# A nanobody against the strands of a YcfA family protein

A phenylalanine on a β-strand provides the most prominent side chain of this site on the target, a YcfA family protein from the Parcubacteria group. Valines, a methionine and an isoleucine extend the largely nonpolar surface.

Target sequence: MHSKLHSITARKLEKALLKDGFFVAHQRGSHKMFVKNNCVVILPMHDPSDSFRRKTLKNILDQASWTEEYLIDLIK

Starting nanobody (VHH): QVQLVESGGGVVQAGGSLRLSCAASGSTDNIVRMAWYRQAPGNVRRLVAAINTLDGIPNYEDSVRGRFTISRDNAENTVSLQMNSLKPEDTAIYYCNVILLNLRRYKVSDSWGQGTQVTVSS

This is the structural model for those sequences.
Amino acid sequence: MHSKLHSITARKLEKALLKDGFFVAHQRGSHKMFVKNNCVVILPMHDPSDSFRRKTLKNILDQASWTEEYLIDLIK
Amino acid sequence: QVQLVESGGGVVQAGGSLRLSCAASGSTDNIVRMAWYRQAPGNVRRLVAAINTLDGIPNYEDSVRGRFTISRDNAENTVSLQMNSLKPEDTAIYYCNVILLNLRRYKVSDSWGQGTQVTVSS
């Protein structure tokens, strides 16, 4: 995993999703569901400042169809 | 399944106004976004305006911002596009689109209307 993503927060991921054209389609408790085209990304937002575990971030990237490089470019 | 019925297209002089309407019927509870797209001759279909059903917040392409207004009738699952100050470059087939989210399967699908022609003459 790229070092710039090691401590990425839920808040930064939400901003990146919105910047990439996702919209919030549904919210259940602390989980937001983002939609773009046929993609659904589920983002846990319990504490927006907490970092994600590596596996959780990888799943989010897969759901969004993002590479790590693409996400790094979005959060610049 | 959701069925979309569009209306309100036609021919208008530059500077005029039209109001498009799209009524959604069927399994409408899962609709999470309603939108208008347009396709001019020789071009790809492009987003014009959309409205998020969760919070009612609209968004617009830059070329129509301030001239077009998207709105949703909460009771009837109808989305409208008020088009003011029309220009010849607004000439296109306008399509209603809805996005559906299946909360059990986490799957997205969409549905499209047949399209309605808007022609703006000089």
């Amino acid at each position: 995993m790229h070092s710039k993503l090691h401590s990425i927060t839920a808040r930064k991921l939400e901003k990146a999703l919105l910047k990439d054209g996702f919209f919030v389609a549904h919210q259940r408790g602390s989980h937001k569901m983002f939609v773009k085209n046929n993609c659904v990304v589920i983002l846990p937002m319990h504490d927006p400042s907490d970092s994600f575990r590596r596996k959780t971030l990888k799943n989010i990237l897969d759901q969004a169809s993002w590479t790590e490089e693409y996400l790094i470019d979005l959060i610049k | 399944q959701v069925q979309l019925v569009e209306s309100g297209g036609g021919v208008v002089q530059a500077g005029g106004s039209l109001r498009l309407s799209c009524a959604a019927s069927g399994s409408t509870d899962n609709i999470v976004r309603m939108a208008w797209y347009r396709q001019a001759p020789g071009n790809v279909r492009r987003l014009v305006a959309a409205i998020n059903t969760l919070d009612g917040i609209p968004n617009y392409e830059d070329s129509v911002r301030g001239r077009f207004t998207i709105s949703r009738d909460n009771a009837e699952n109808t989305v409208s596009l008020q088009m003011n100050s029309l220009k010849p470059e607004d000439t296109a087939i306008y399509y209603c689109n809805v996005i559906l989210l299946n909360l059990r399967r986490y799957k997205v699908s969409d549905s499209w209307g047949q399209g309605t022609q808007v022609t703006v003459s000089s």

All structures and outcomes described here are computed predictions, and none comes from an experiment. Each round makes one or two swaps in the template, the best design so far, and swaps carry forward only when they rank higher. Residues are numbered sequentially along each chain, not by an antibody scheme.

## The three CDRs across the strands

Round 1 makes the CDR3 swap Y106M, which ranks about level with the starting template. Methionine lies against target M33 and I42 just as tyrosine does, and binder L54 picks up target H26. The aromatic ring appears dispensable, but this replacement brings no gain and Y106 stays.

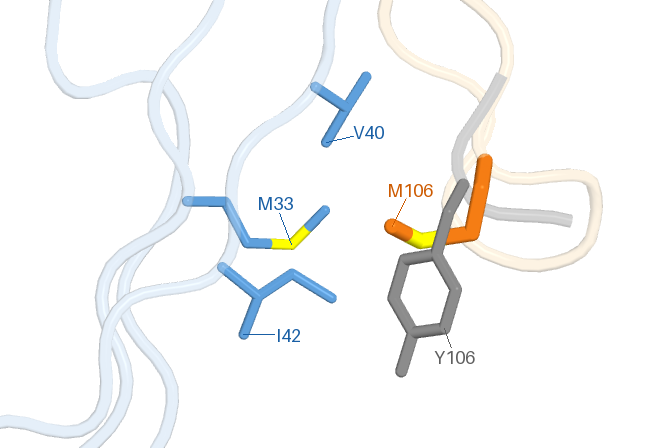
Y106M beside target M33, V40 and I42, with the old side chain in gray, the new one in orange and target residues in blue. Throughout, dashed lines are the polar contacts of just the one model drawn; the text goes by what most predictions agree on, which may be fewer bonds.

Round 2 introduces R33E in CDR1 and ranks far worse. The arginine rests on target F23, whereas the glutamate variant cannot be placed reliably on the target. Arginine's long chain and flat, positive tip generally suit an aromatic ring, and a shorter, negative side chain is probably a poor substitute.

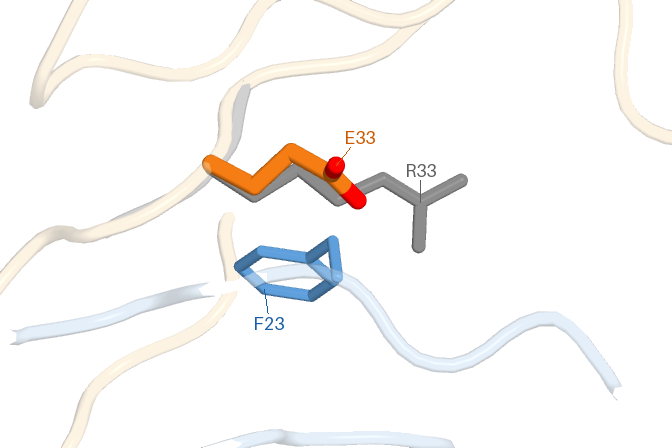
R33E near target F23, with the variant overlaid on the template's pose.

In round 3, the CDR2 pair N52D/L54D ranks far lower. In the template, N52 hydrogen bonds to the backbone of target V24 and L54 leans on the same residue; the variant has no dependable pose. Two negative charges may be costly beside this nonpolar patch, though their effects cannot be separated.

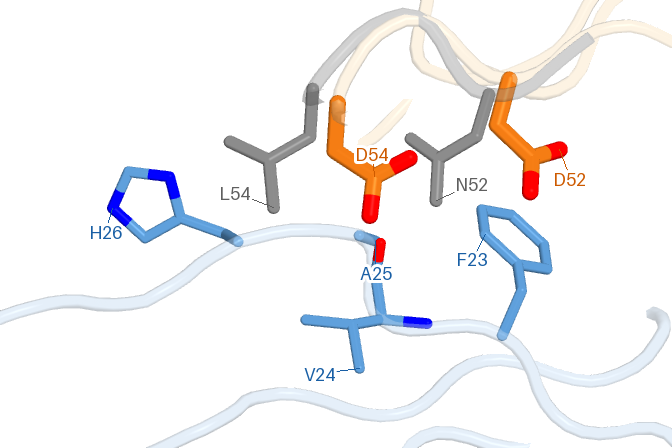
N52D/L54D alongside target F23, V24, A25 and H26.

Round 4 combines N52F/Y106H, and the design ranks much worse. No convincing arrangement of the complex emerges. A phenylalanine side chain cannot make the hydrogen bond to target V24, and histidine offers a more polar ring to target M33 and I42. Either swap, or both, could be responsible.

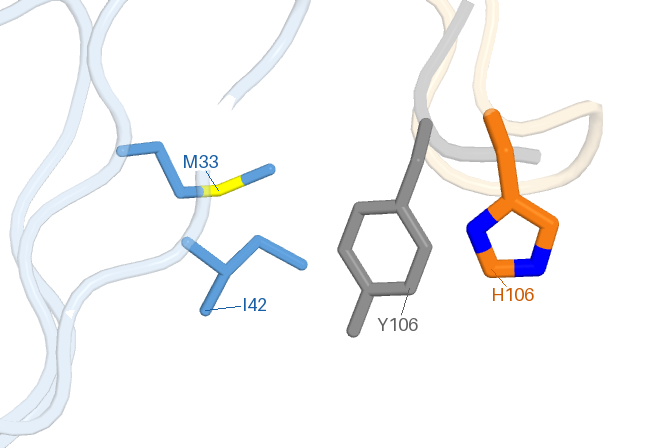
Y106H with target M33 and I42, superimposed on the template's pose.

## CDR3 aliphatic residues and the surroundings of target F23

Round 5 shortens a CDR3 side chain with L103V and ranks better. Valine keeps both of leucine's partners, target H26 and M33, so the contacts alone do not explain the gain. A β-branched side chain may fit the loop or the surface more comfortably. V103 enters the template.

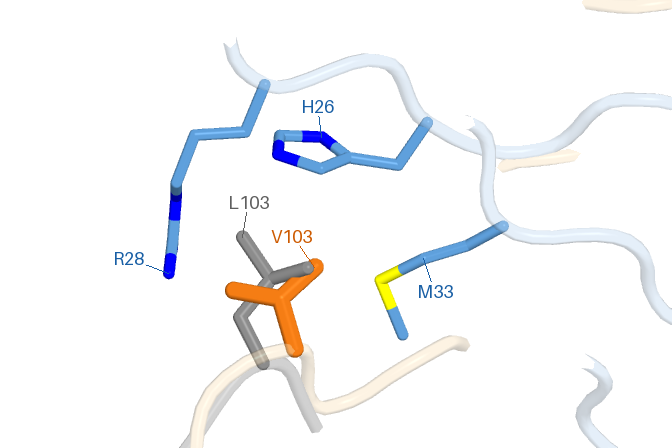
L103V next to target H26, R28 and M33.

With V108I, farther along CDR3, round 6 ranks lower. Valine touches target V35 in this template, while isoleucine also reaches N38, C39 and V40. Wider contact is not necessarily a better fit, and the added carbon may crowd this edge of the site.

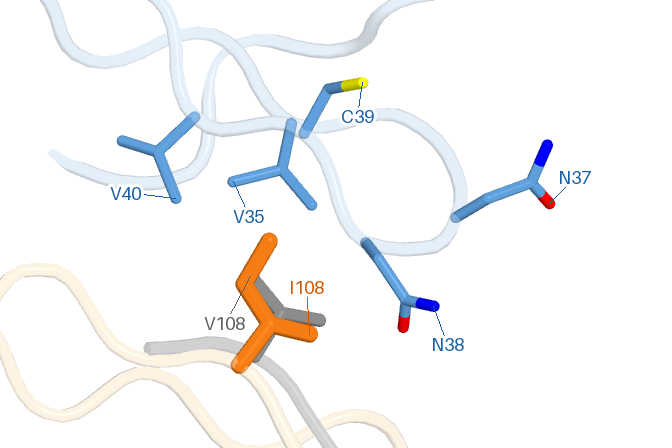
V108I among target V35, N37, N38, C39 and V40.

Round 7 tests R33I, which ranks far below the template. The arginine contact with target F23 gives way to a complex with no reliable pose. Since a nonpolar replacement fails as the acidic one does, hydrophobicity alone seems unable to stand in for arginine's reach or charge.

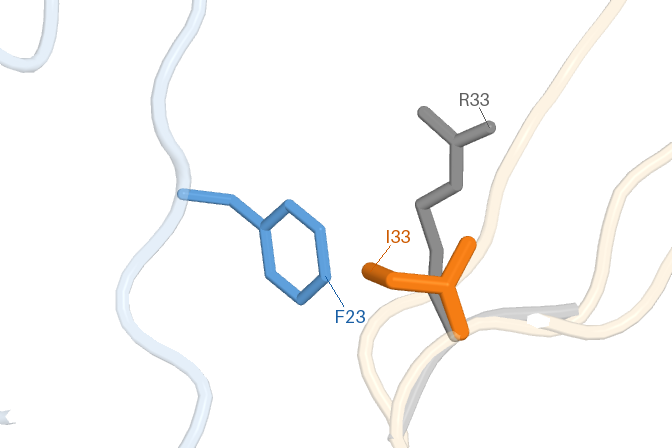
R33I and target F23, with the variant placed in the template's pose.

Round 8 pairs N52K/V103Y and ranks worse. Lysine lies against target F23 in place of asparagine's hydrogen bond to V24. Tyrosine retains target H26 but loses M33, while binder L101 gains target V40. The lost M33 contact may matter, but neither swap is tested alone.

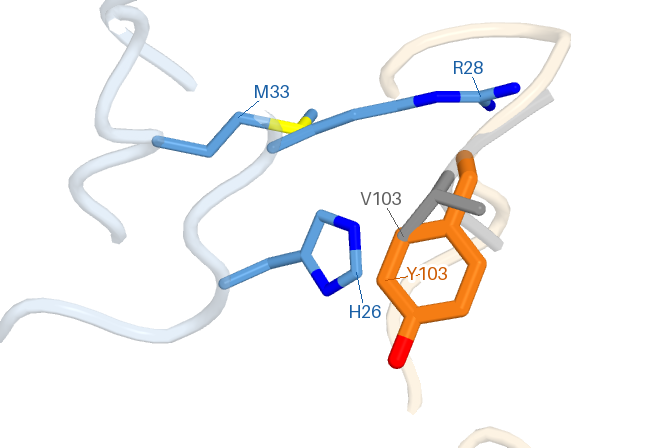
V103Y beside target H26, R28 and M33.

The CDR3 swap I99M leaves the rank essentially unchanged in round 9. Methionine holds on to target F23 and extends to V35, while binder N52 trades its hydrogen bond to target V24 for contact with F23. Position 99 seems to tolerate another sizeable nonpolar side chain, and the template keeps isoleucine.

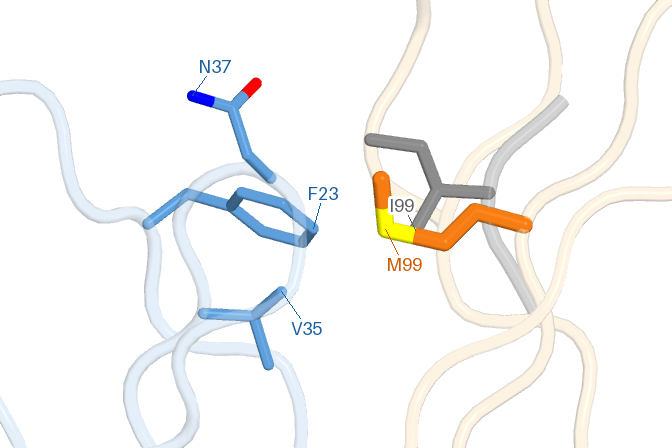
I99M with target F23, V35 and N37.

## The CDR2 edge beside target F23 and V24

Round 10 makes two CDR2 swaps, N52A/P58T, and ranks higher. Alanine gives up the backbone hydrogen bond and only grazes target F23 and V24, while binder L54 gains target A25. Neither proline nor threonine at 58 contacts the target consistently. A smaller residue at 52 or a freer backbone at 58 could let the loop settle differently, but the credit cannot be assigned. Both swaps carry forward.

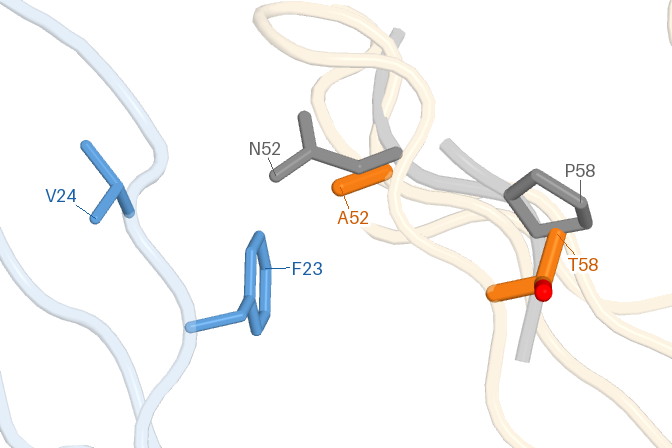
N52A/P58T shown with target F23 and V24.

In round 11, A52G/I99G ranks far worse. The variant has no trustworthy pose. Alanine has little contact to lose, whereas isoleucine sits on target F23, so stripping the side chain from 99 is a plausible cause. Two glycines may also loosen the loops, and the pairing leaves the question open.

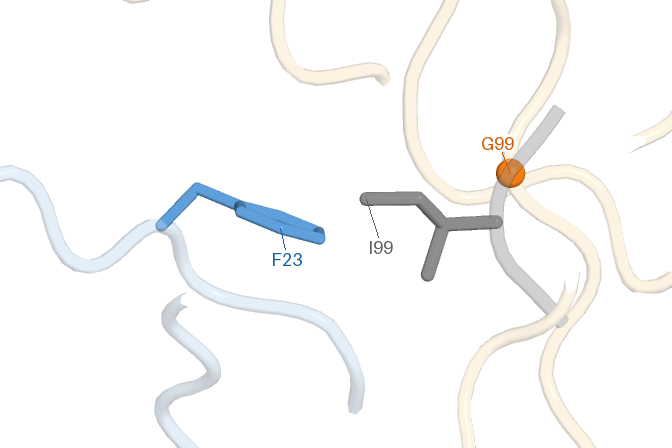
I99G next to target F23.

## CDR3 along target M33 to I42, and the CDR1 contact

Round 12 trims a CDR3 residue with Y106A, and the design ranks better. Tyrosine's contacts with target M33 and I42 are replaced by an alanine contact with V40. Binder V108 gains target N38, and binder L101 loses target V35. Given the neutral result with methionine, a much smaller side chain may be what lets the loop reseat. A106 joins the template.

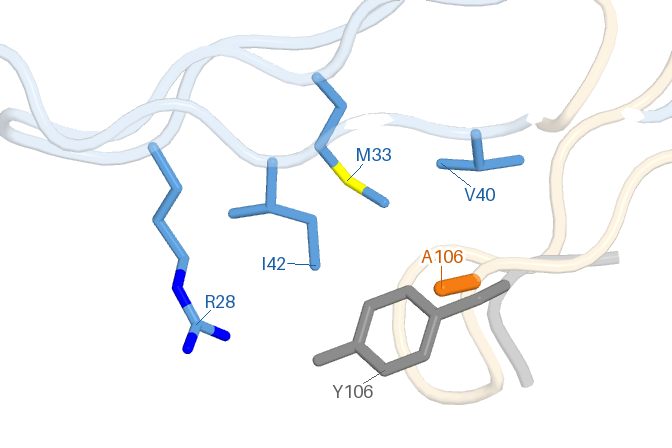
Y106A among target R28, M33, V40 and I42.

Round 13 repeats V108I on this template and ranks worse. Isoleucine keeps target V35 but exchanges N38 for V40. The same result in two backgrounds suggests that the space suits valine's size better.

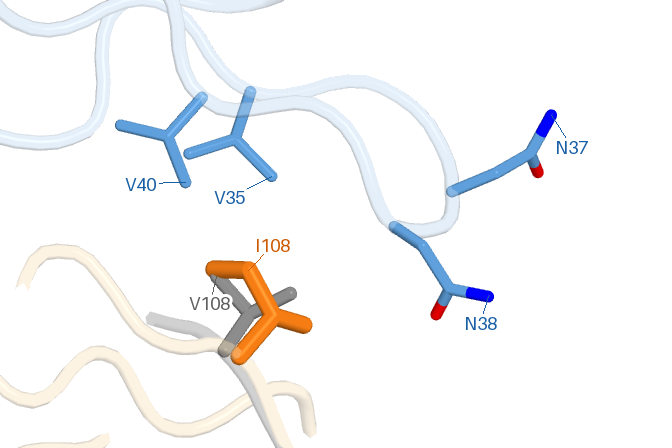
V108I near target V35, N37, N38 and V40.

R33W/L101R, spanning CDR1 and CDR3, ranks much lower in round 14. The template sets R33 on target F23 and L101 on target M33, but the variant's placement is uncertain. Earlier swaps at 33 suggest that losing that arginine could suffice, so any penalty for a charge at 101 remains unproven.

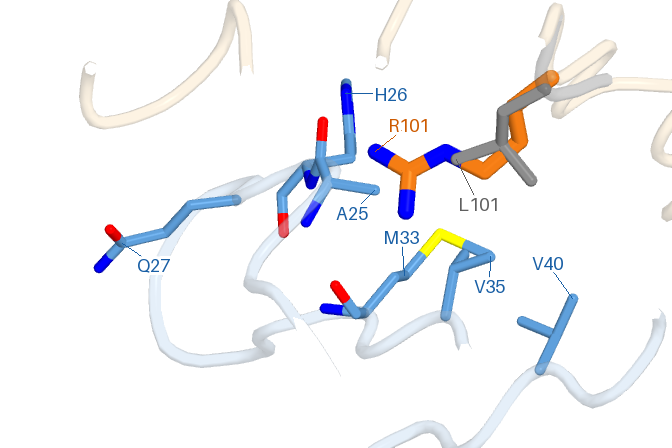
L101R overlaid on the template's pose, with target residues including H26, M33, V35 and V40.

Round 15 brings in I99Y, which ranks on a par with the template. Tyrosine preserves the contact with target F23, adds V35 and N37, and hydrogen bonds to N37. Binder A52 now rests on target F23, while binder V108 loses target N38. The new interactions yield no net benefit, perhaps because hydrogen bonding here competes with water, and I99 stays.

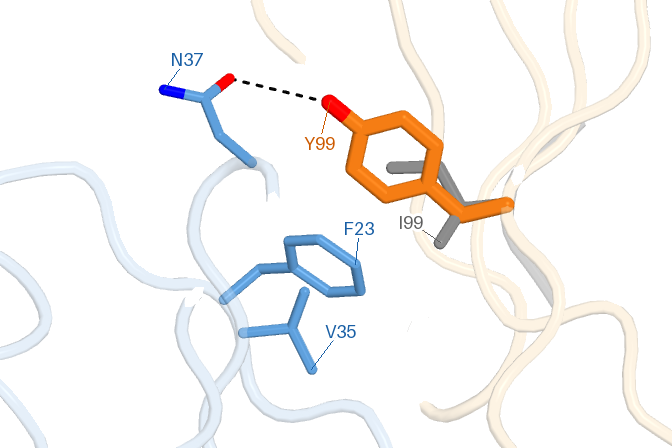
I99Y beside target F23, V35 and N37.

In round 16, the CDR3 swap K107R makes no clear difference to the rank. Both side chains are positive and merely brush target V40, which fits a peripheral role. Lysine is retained.

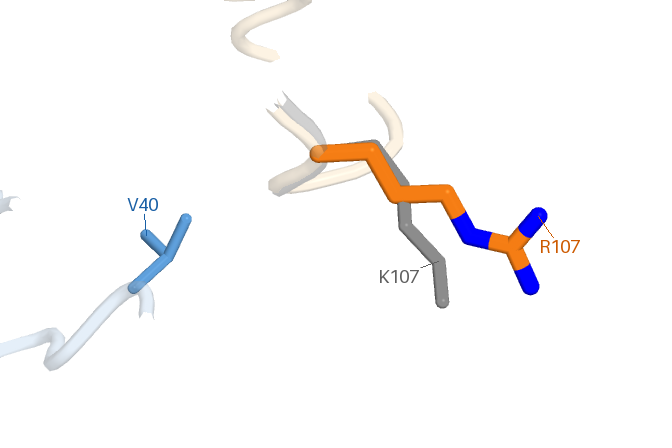
K107R near target V40.

Round 17 tests V103I and ranks about the same. Both residues contact target H26 and M33. Isoleucine matches valine despite being as large as leucine, suggesting that β-branching matters more than size here. The template keeps valine.

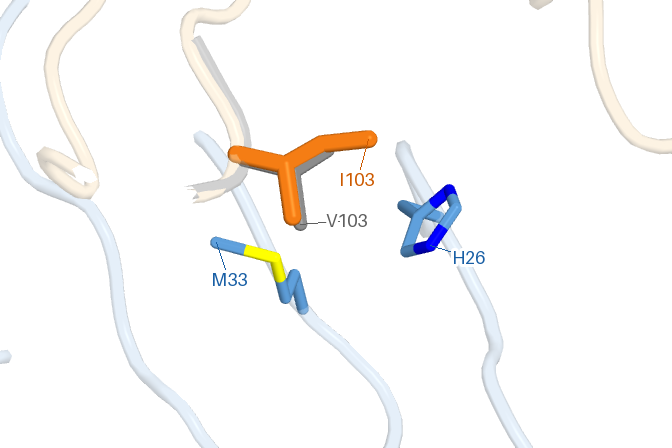
V103I with target H26 and M33.

## The interface as a whole

The best design is the template from round 12, carrying N52A/P58T/L103V/Y106A. It ranks far higher than the starting nanobody, and its interface is predicted with moderate confidence.

Final sequence: QVQLVESGGGVVQAGGSLRLSCAASGSTDNIVRMAWYRQAPGNVRRLVAAIATLDGITNYEDSVRGRFTISRDNAENTVSLQMNSLKPEDTAIYYCNVILLNVRRAKVSDSWGQGTQVTVSS

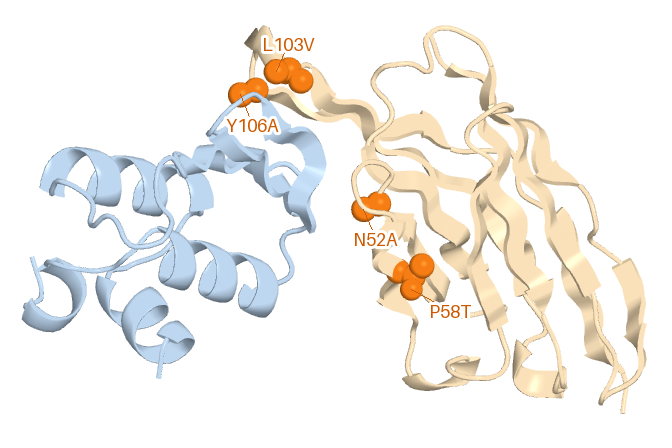
The final complex, with the target in pale blue, the binder in pale orange and the side chains changed from the start as orange spheres.

The predictions favor a mostly nonpolar binder surface laid across the target's strands. Binder V32, R33 and I99 gather around target F23, and binder L54 covers target V24, A25 and H26. Binder L101 and V103 share target M33, with V103 also meeting H26. Binder A106 rests on target V40, and binder V108 on target V35 and N38.

The clearest preference is for arginine at 33. Position 99 accepts a substantial side chain, whether isoleucine, methionine or tyrosine. Elsewhere the predictions favor compact residues: valine or isoleucine at 103, alanine at 106, valine at 108, and alanine at 52 together with threonine at 58. They argue against replacing R33 or enlarging V108 to isoleucine. On the weaker evidence of paired swaps, they also disfavor acidic residues at 52 and 54, bulky residues at 52 and 103, and glycines at 52 and 99.